Antibody substitutions against a bacteriophage protein

The target is a bacteriophage protein with this sequence: MGFGVDKIDRQSWLVKFRRAKCQDTLDTMRDAAIRNYEGNIRVIADIVLAHEARETEIEKGMFCRIAR

The starting antibody Fv, with heavy chain (HC) and light chain (LC) each numbered sequentially, is: VH: QVQLVQSGAEVKKPGSSVKVSCKASGYTLTYIFIHWVRQAPGQGLEWMGVILLHTGSTDYNQRFKGRVTITADESTSTAYMELSSLRSEDTAVYYCARMRPSDQSLDYWGQGTLVTVSS VL: DIVMTQTPLSLSVTPGQPASISCRSSRSFVDDDGDTYLHWYLQKPGQSPQLLIYKVSNRAIGVPDRFSGSGSGTDFTLKISRVEAEDVGVYYCSQSDLVLITFGQGTKLEIK

Predicted complex (target, then binder):
Amino acid sequence: MGFGVDKIDRQSWLVKFRRAKCQDTLDTMRDAAIRNYEGNIRVIADIVLAHEARETEIEKGMFCRIAR
Amino acid sequence: QVQLVQSGAEVKKPGSSVKVSCKASGYTLTYIFIHWVRQAPGQGLEWMGVILLHTGSTDYNQRFKGRVTITADESTSTAYMELSSLRSEDTAVYYCARMRPSDQSLDYWGQGTLVTVSS
Amino acid sequence: DIVMTQTPLSLSVTPGQPASISCRSSRSFVDDDGDTYLHWYLQKPGQSPQLLIYKVSNRAIGVPDRFSGSGSGTDFTLKISRVEAEDVGVYYCSQSDLVLITFGQGTKLEIK
Repeated sequence: MGFGVDKIDRQSWLVKFRRAKCQDTLDTMRDAAIRNYEGNIRVIADIVLAHEARETEIEKGMFCRIAR
Repeated sequence: QVQLVQSGAEVKKPGSSVKVSCKASGYTLTYIFIHWVRQAPGQGLEWMGVILLHTGSTDYNQRFKGRVTITADESTSTAYMELSSLRSEDTAVYYCARMRPSDQSLDYWGQGTLVTVSS
Repeated sequence: DIVMTQTPLSLSVTPGQPASISCRSSRSFVDDDGDTYLHWYLQKPGQSPQLLIYKVSNRAIGVPDRFSGSGSGTDFTLKISRVEAEDVGVYYCSQSDLVLITFGQGTKLEIK
């Protein structure tokens, strides 16, 4: 249960994806992350979910963690 | 429109294997998760496993104890489910379904493939 | 293993009357993002299952608003405010933990 640890959990991926300024960069980061974790479909699912969360932040012009 | 088209019904003898195909088309998502779910006659739904088409990465229901193998051919957008050491209780309709990653729901289902295991 | 228990297993409803189906999980879980990946499916006679409600309370595209979902923790409910003849079939709840899926045993709804 402590495996949602900082390096590979959904929140950690979202933090990393927040470096992306545009959709193309975000998609490139997602694809690279997935390649690094081939064979671990649970990690890949978290990557995809974090990517979608970051897409929403970019579309809304918001940073979800700093929602002000 | 997303479509999942499965291979036709099969009749098998106990101890043999069956391989069911599921061809995905009409999708707009870059990464596609295909789940396999079976339903014995008059019974409920039982999850068997999942594959990500692009990478071939899988996970399985432990209850099948390695009798199920899920594979993919990305070039044809086709997932395959092979169940070995068939028994009469494996008689069921086998479905493939696409998982929507954002909510983990199964939003599109194949038409089902009846596999009958009889001596 | 998570077990999803539905009650009732069968119900017969007069058209226009409400229906309620309960789904209980053997243990509570909430995903890292605070979401609960509990879904409802309807399998009409002779058809494949179809998504009805996702993430507890969200209706899938094309699903009438007489269907509603609610719940939290281990207890979830599907309600149909006024049952119509087209609602016959078997209703399944499911719970997803990332890619792992568990289904309830199903609730058969019939019109009397």

All structures and effects described here are computational predictions, not measurements, and real binding may differ.

Q: HC T58, in CDR-H2, only grazes target I41. Is the antibody predicted to bind better with HC T58Y?

A: No, about the same. Tyrosine also just grazes I41, so the added ring seems to find little use. The starting design remains the running best.

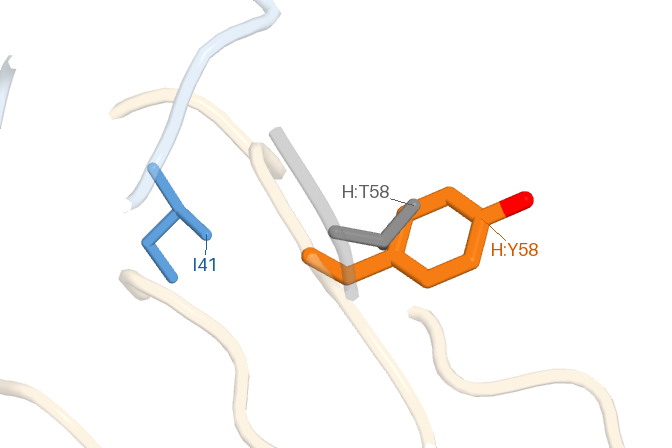
HC T58Y near target I41, with the old side chain gray, the new one orange and target residues blue. Throughout, dashed lines are the polar contacts of just the one model drawn; the text follows the consensus of the predictions, so the two can differ.

Q: LC Y37, in CDR-L1, hydrogen-bonds to target R10. May I ask whether LC Y37W is bad news for predicted binding?

A: Neither good nor bad. Tryptophan lacks the hydroxyl and only brushes R10, which suggests that the hydrogen bond is dispensable. Tyrosine stays.

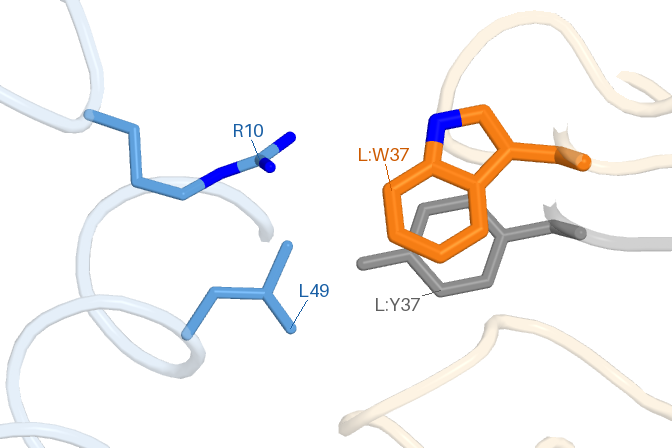
LC Y37W with target R10 and L49.

Q: HC T55, in CDR-H2, rests against target E38. Could HC T55S weaken the modelled interaction?

A: Unlikely; it should stay similar. Serine, a methyl group smaller, leaves E38 and lightly touches target I44. The E38 contact apparently contributes little, and the running best is unchanged.

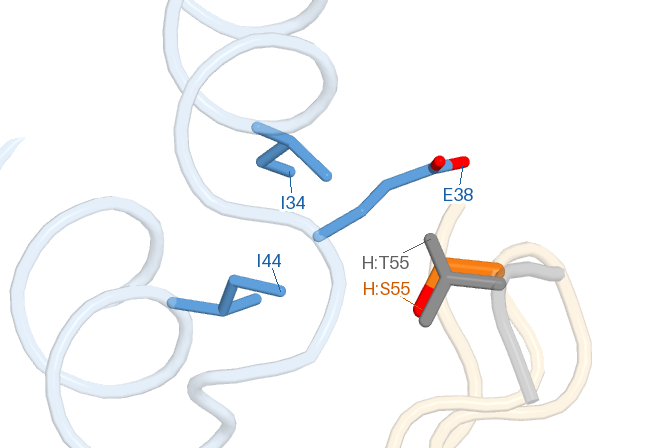
HC T55S with target I34, E38 and I44.

Q: HC Q104, in CDR-H3, makes glancing contact with target R10 and L49. Is HC Q104R predicted to be affinity-enhancing, affinity-reducing or affinity-neutral?

A: Affinity-enhancing, and this candidate becomes the running best. Arginine lies against L49, and LC L98 moves off target D46 onto A45 and L49. Closer nonpolar packing may outweigh two apparent costs: the new positive charge sits near R10, and LC Y37 loses its hydrogen bond.

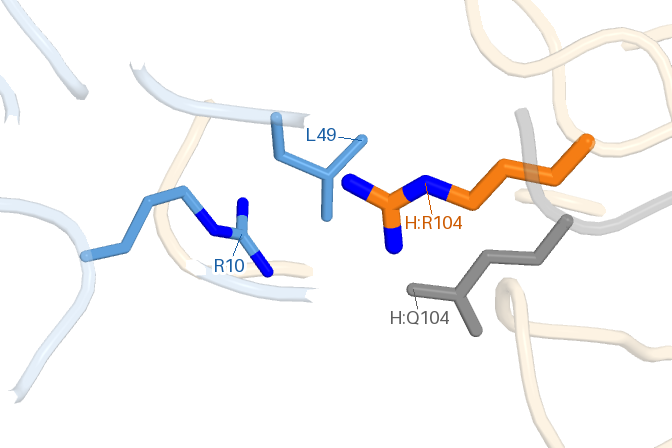
HC Q104R with target R10 and L49.

Q: LC V99, in CDR-L3, packs against target I41 and R42. For predicted binding, is LC V99T an upgrade or a downgrade?

A: A downgrade, and the complex cannot be modelled with confidence. Threonine has nearly the shape of valine, so the likely trouble is a polar hydroxyl beside the hydrophobic I41. Valine stays.

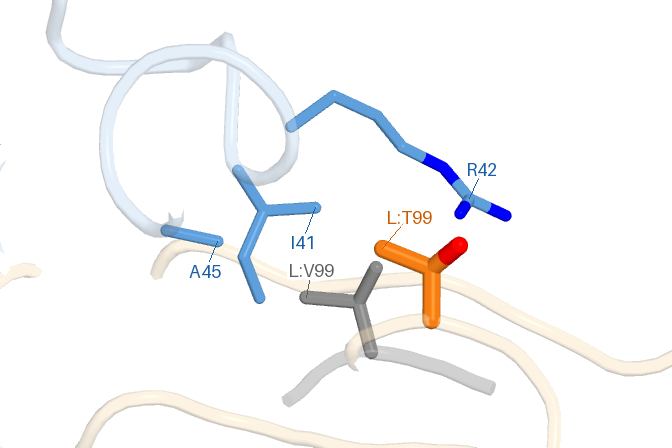
LC V99T, laid onto the earlier pose, with target I41, R42 and A45.

Q: LC D31, in CDR-L1, forms a salt bridge with target R10. Is binding expected to improve with LC D31K?

A: No, it gets worse. Lysine finds no stable partner, and LC L98 loses target L49. Reversing the charge probably turns attraction to R10 into repulsion, so aspartate is kept.

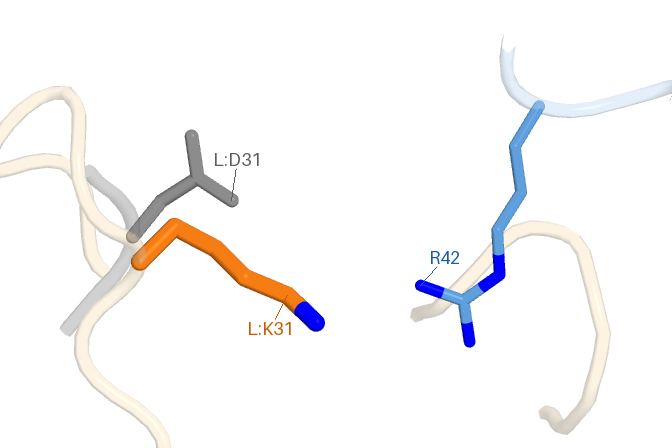
LC D31K, with the old binder laid onto the new pose, and target R42.

Q: HC F33, in CDR-H1, lies against target I41 and V48. Might I ask whether HC F33L is bad news for modelled binding?

A: Yes, it is bad news, and no reliable placement emerges. Leucine is still hydrophobic, but may lack the breadth to cover both residues along the target helix. The substitution is dropped.

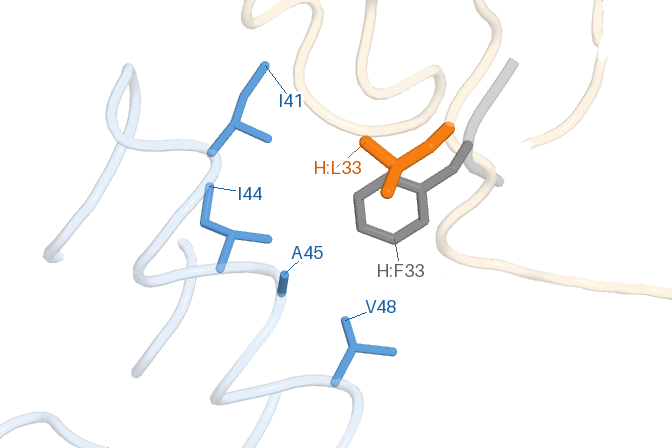
HC F33L with target I41, I44, A45 and V48.

Q: Back at LC V99, which contacts target I41 and R42, could LC V99L weaken predicted binding?

A: Yes, it likely does. Leucine keeps those contacts and reaches target A45, and salt bridges form from HC R104 to target D46 and LC D35 to target R10. However, LC L98 loses target A45 and L49. The extra bulk may displace this neighbour, so together with the threonine result it suggests a site that needs something both small and nonpolar. Valine stays.

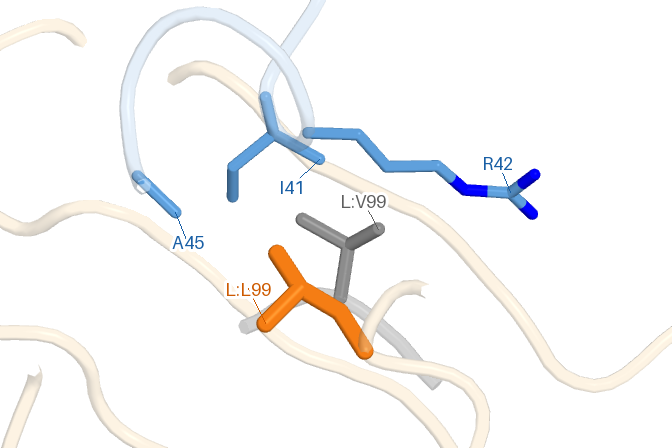
LC V99L, with the old binder laid onto the new pose, beside target I41, R42 and A45.

Q: LC L98, in CDR-L3, sits on target A45, V48 and L49. How would you categorise the predicted effect of LC L98F on affinity: enhancing, reducing or neutral?

A: Affinity-reducing. Phenylalanine touches target R42 and A45 but gives up V48 and L49, while HC R104 ends up near the like-charged R42. A flat ring probably fits this patch less well than the branched leucine, which is retained.

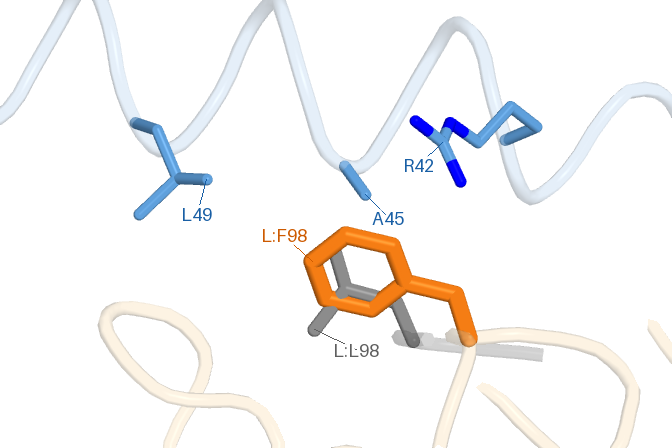
LC L98F, with the old binder laid onto the new pose, beside target R42, A45 and L49.

Q: Returning to HC F33 and its contacts with target I41 and V48, is HC F33V a predicted upgrade or downgrade?

A: A large downgrade, with no dependable model of the complex. Valine is smaller than leucine and fares worse still, suggesting that this position needs a broad hydrophobic surface. Phenylalanine stays.

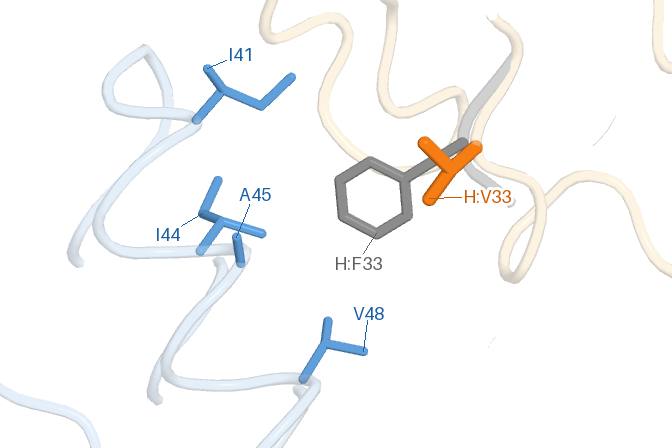
HC F33V, laid onto the earlier pose, with target I41, I44, A45 and V48.

Q: LC D97, in CDR-L3, makes a salt bridge with target R42. Does LC D97I give better predicted binding?

A: No, worse. Isoleucine holds no steady contact, and LC L98 slips off target A45 and L49. Salt bridges appear elsewhere without compensating. An acid seems better suited to facing arginine, and aspartate is kept.

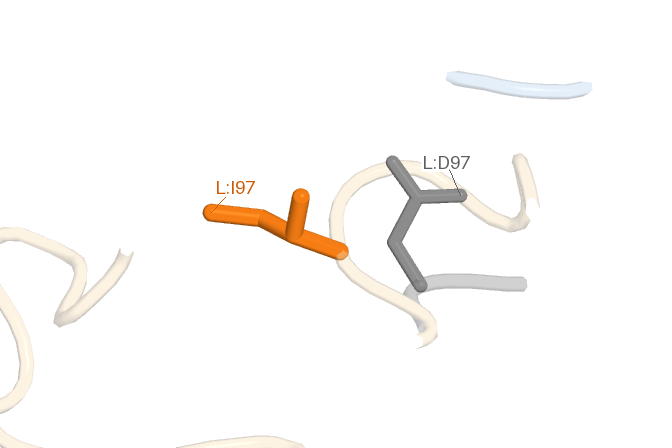
LC D97I, with the old binder laid onto the new pose and no target residue close enough to draw.

Q: HC D59, in CDR-H2, also pairs with target R42. If you don't mind my asking, is HC D59Y bad news for computed binding?

A: Yes, very bad news, and the binder's position becomes uncertain. Tyrosine removes the negative charge and adds bulk, either of which could be responsible. The candidate is set aside.

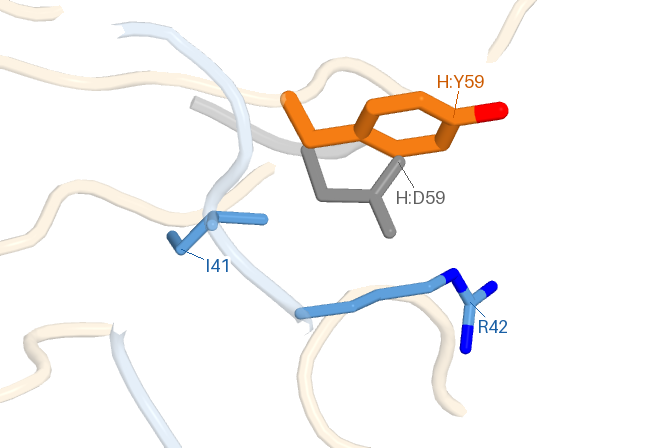
HC D59Y with target I41 and R42.

Q: LC D32, in CDR-L1, shares a backbone-to-backbone hydrogen bond with target A67. Could LC D32K weaken the predicted interaction?

A: Yes, it likely weakens it. Lysine makes no lasting contact, and LC L98 loses target L49, although LC D35 gains a salt bridge to target R10. A positive charge may be unwelcome so near R10. The running best stands.

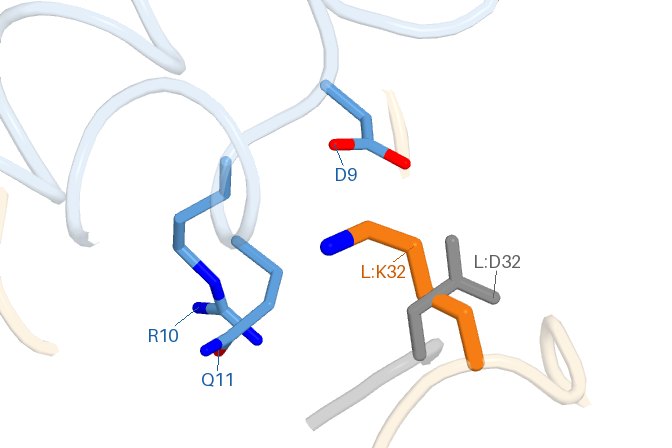
LC D32K, with the old binder laid onto the new pose, beside target D9, R10 and Q11.

Q: HC S57, in CDR-H2, hydrogen-bonds to the backbone of target G39 and touches I41. Is HC S57T expected to enhance affinity, reduce it or leave it alone?

A: Reduce it. Threonine presses on G39 and I41 but loses the hydrogen bond. Its extra methyl may crowd this target loop, so serine stays.

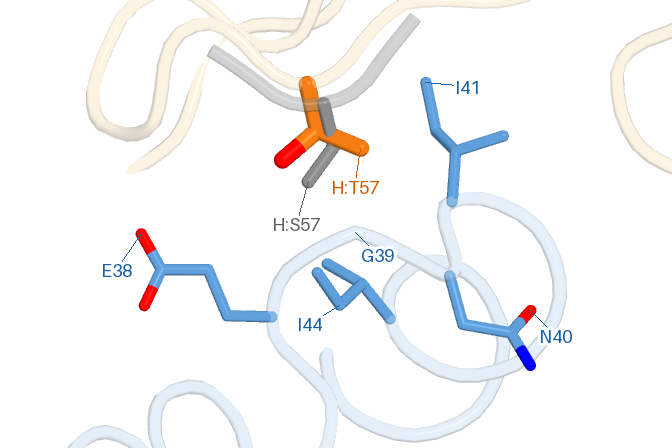
HC S57T with the target stretch from E38 to I41, and I44.

Q: HC V50, in CDR-H2, packs against target I41. Is HC V50Y an upgrade or a downgrade for modelled binding?

A: A downgrade. Tyrosine still touches I41, but the binder shifts. HC Y31 gains target H51 and E52, while HC S57 loses I41 and LC L98 loses target A45 and L49. The ring is probably too large for the space, and valine is retained.

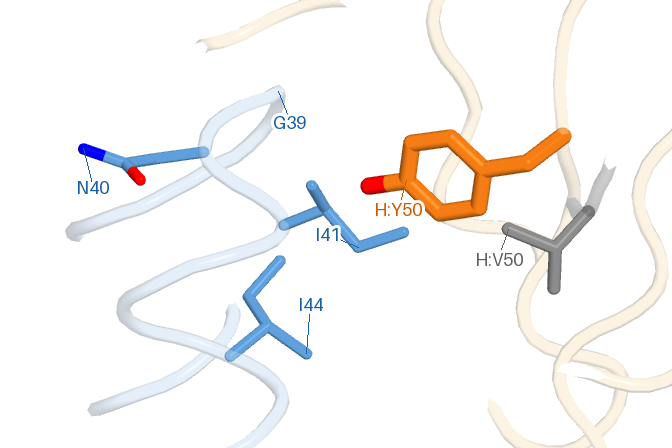
HC V50Y with target G39, N40, I41 and I44.

Q: Consider LC D32 again, with its backbone hydrogen bond to target A67. Is the antibody predicted to bind better with LC D32F?

A: Yes, far better, and this candidate becomes the running best. The ring nestles against target R10, Q11, L14, A50 and A53, and LC D97 now forms a salt bridge with R10. Phenylalanine appears to cover a largely nonpolar patch that suits neither charged aspartate nor lysine.

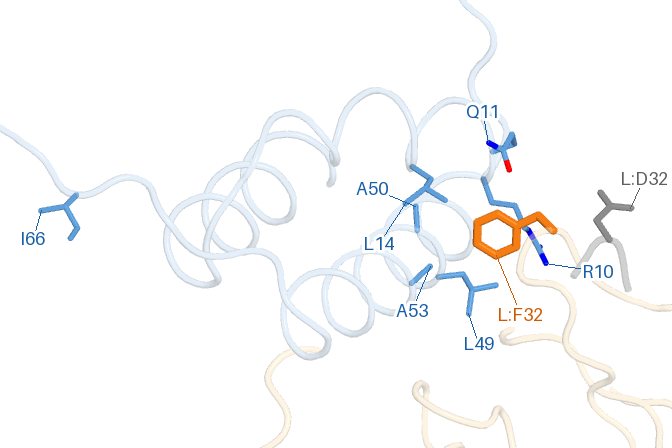
LC D32F with target R10, Q11, L14, A50 and A53.

Q: In the running best, LC L98 still covers target A45, V48 and L49. May I ask whether LC L98Q is bad news for predicted binding?

A: Yes, it is. Glutamine merely skims target R42. HC R104 leaves target L49, and LC F32 loses target L14 and A50, despite hydrogen bonds gained elsewhere. A polar amide seems a poor match for the patch that leucine covers, and leucine stays.

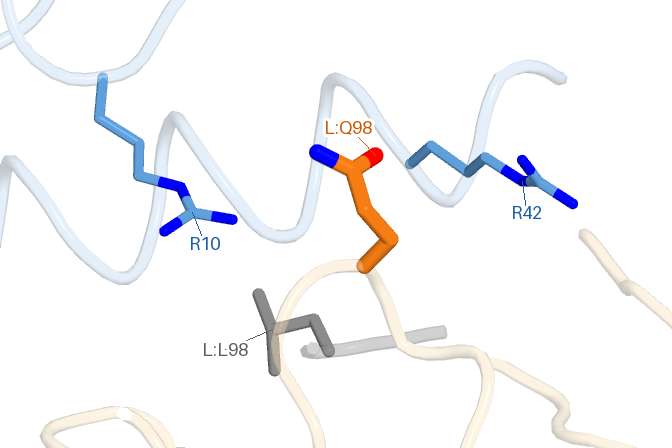
LC L98Q, with the old binder laid onto the new pose, beside target R10 and R42.

Q: HC R104 packs against target L49, close to the like-charged R10. Could the reversion HC R104Q weaken the modelled interaction?

A: Yes, it likely weakens it greatly. Glutamine still contacts L49, but the binder moves, with LC F32 losing target L14 and HC L52 losing target I41. Arginine may help hold the overall orientation, though its own contacts do not explain how. It is kept.

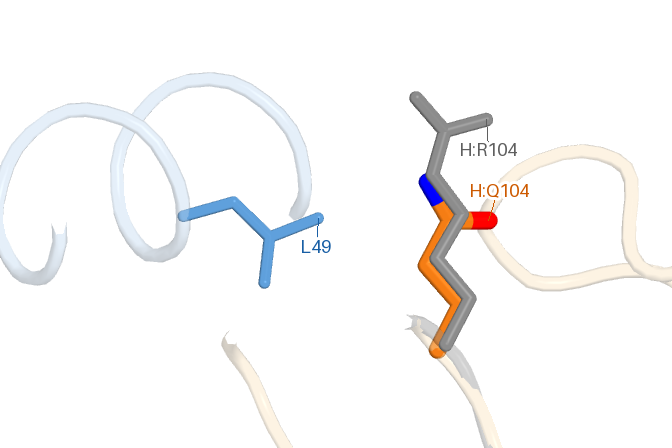
HC R104Q, with the old binder laid onto the new pose, beside target L49.

The best design overall carries HC Q104R/LC D32F. It is predicted to bind far better than the start, with moderate confidence in the modelled interface. Its sequence is: VH: QVQLVQSGAEVKKPGSSVKVSCKASGYTLTYIFIHWVRQAPGQGLEWMGVILLHTGSTDYNQRFKGRVTITADESTSTAYMELSSLRSEDTAVYYCARMRPSDRSLDYWGQGTLVTVSS VL: DIVMTQTPLSLSVTPGQPASISCRSSRSFVDFDGDTYLHWYLQKPGQSPQLLIYKVSNRAIGVPDRFSGSGSGTDFTLKISRVEAEDVGVYYCSQSDLVLITFGQGTKLEIK

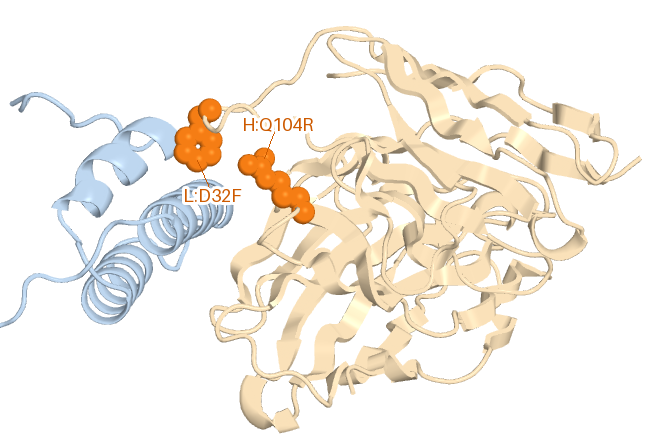
The final complex, with the target pale blue, the binder pale orange and the substituted side chains as orange spheres.

Against this target, the predictions favor well-fitted hydrophobic side chains along the helix face running from I41 to A53. They favor a broad ring at HC 33 over target I41 and V48, compact valines at HC 50 and LC 99, and leucine at LC 98 over target A45, V48 and L49. Phenylalanine at LC 32 extends the coverage to target L14, A50 and A53, and does best with arginine at HC 104.

The predictions also favor aspartates at LC 31, LC 97 and HC 59 to meet target R10 and R42, and a small serine at HC 57. The substitutions tried at HC 55, HC 58 and LC 37 make little difference. What they disfavor is lysine at LC 31 or 32, polar groups at LC 98 or 99, a smaller side chain at HC 33, and added bulk at HC 50, HC 57, LC 98 or LC 99.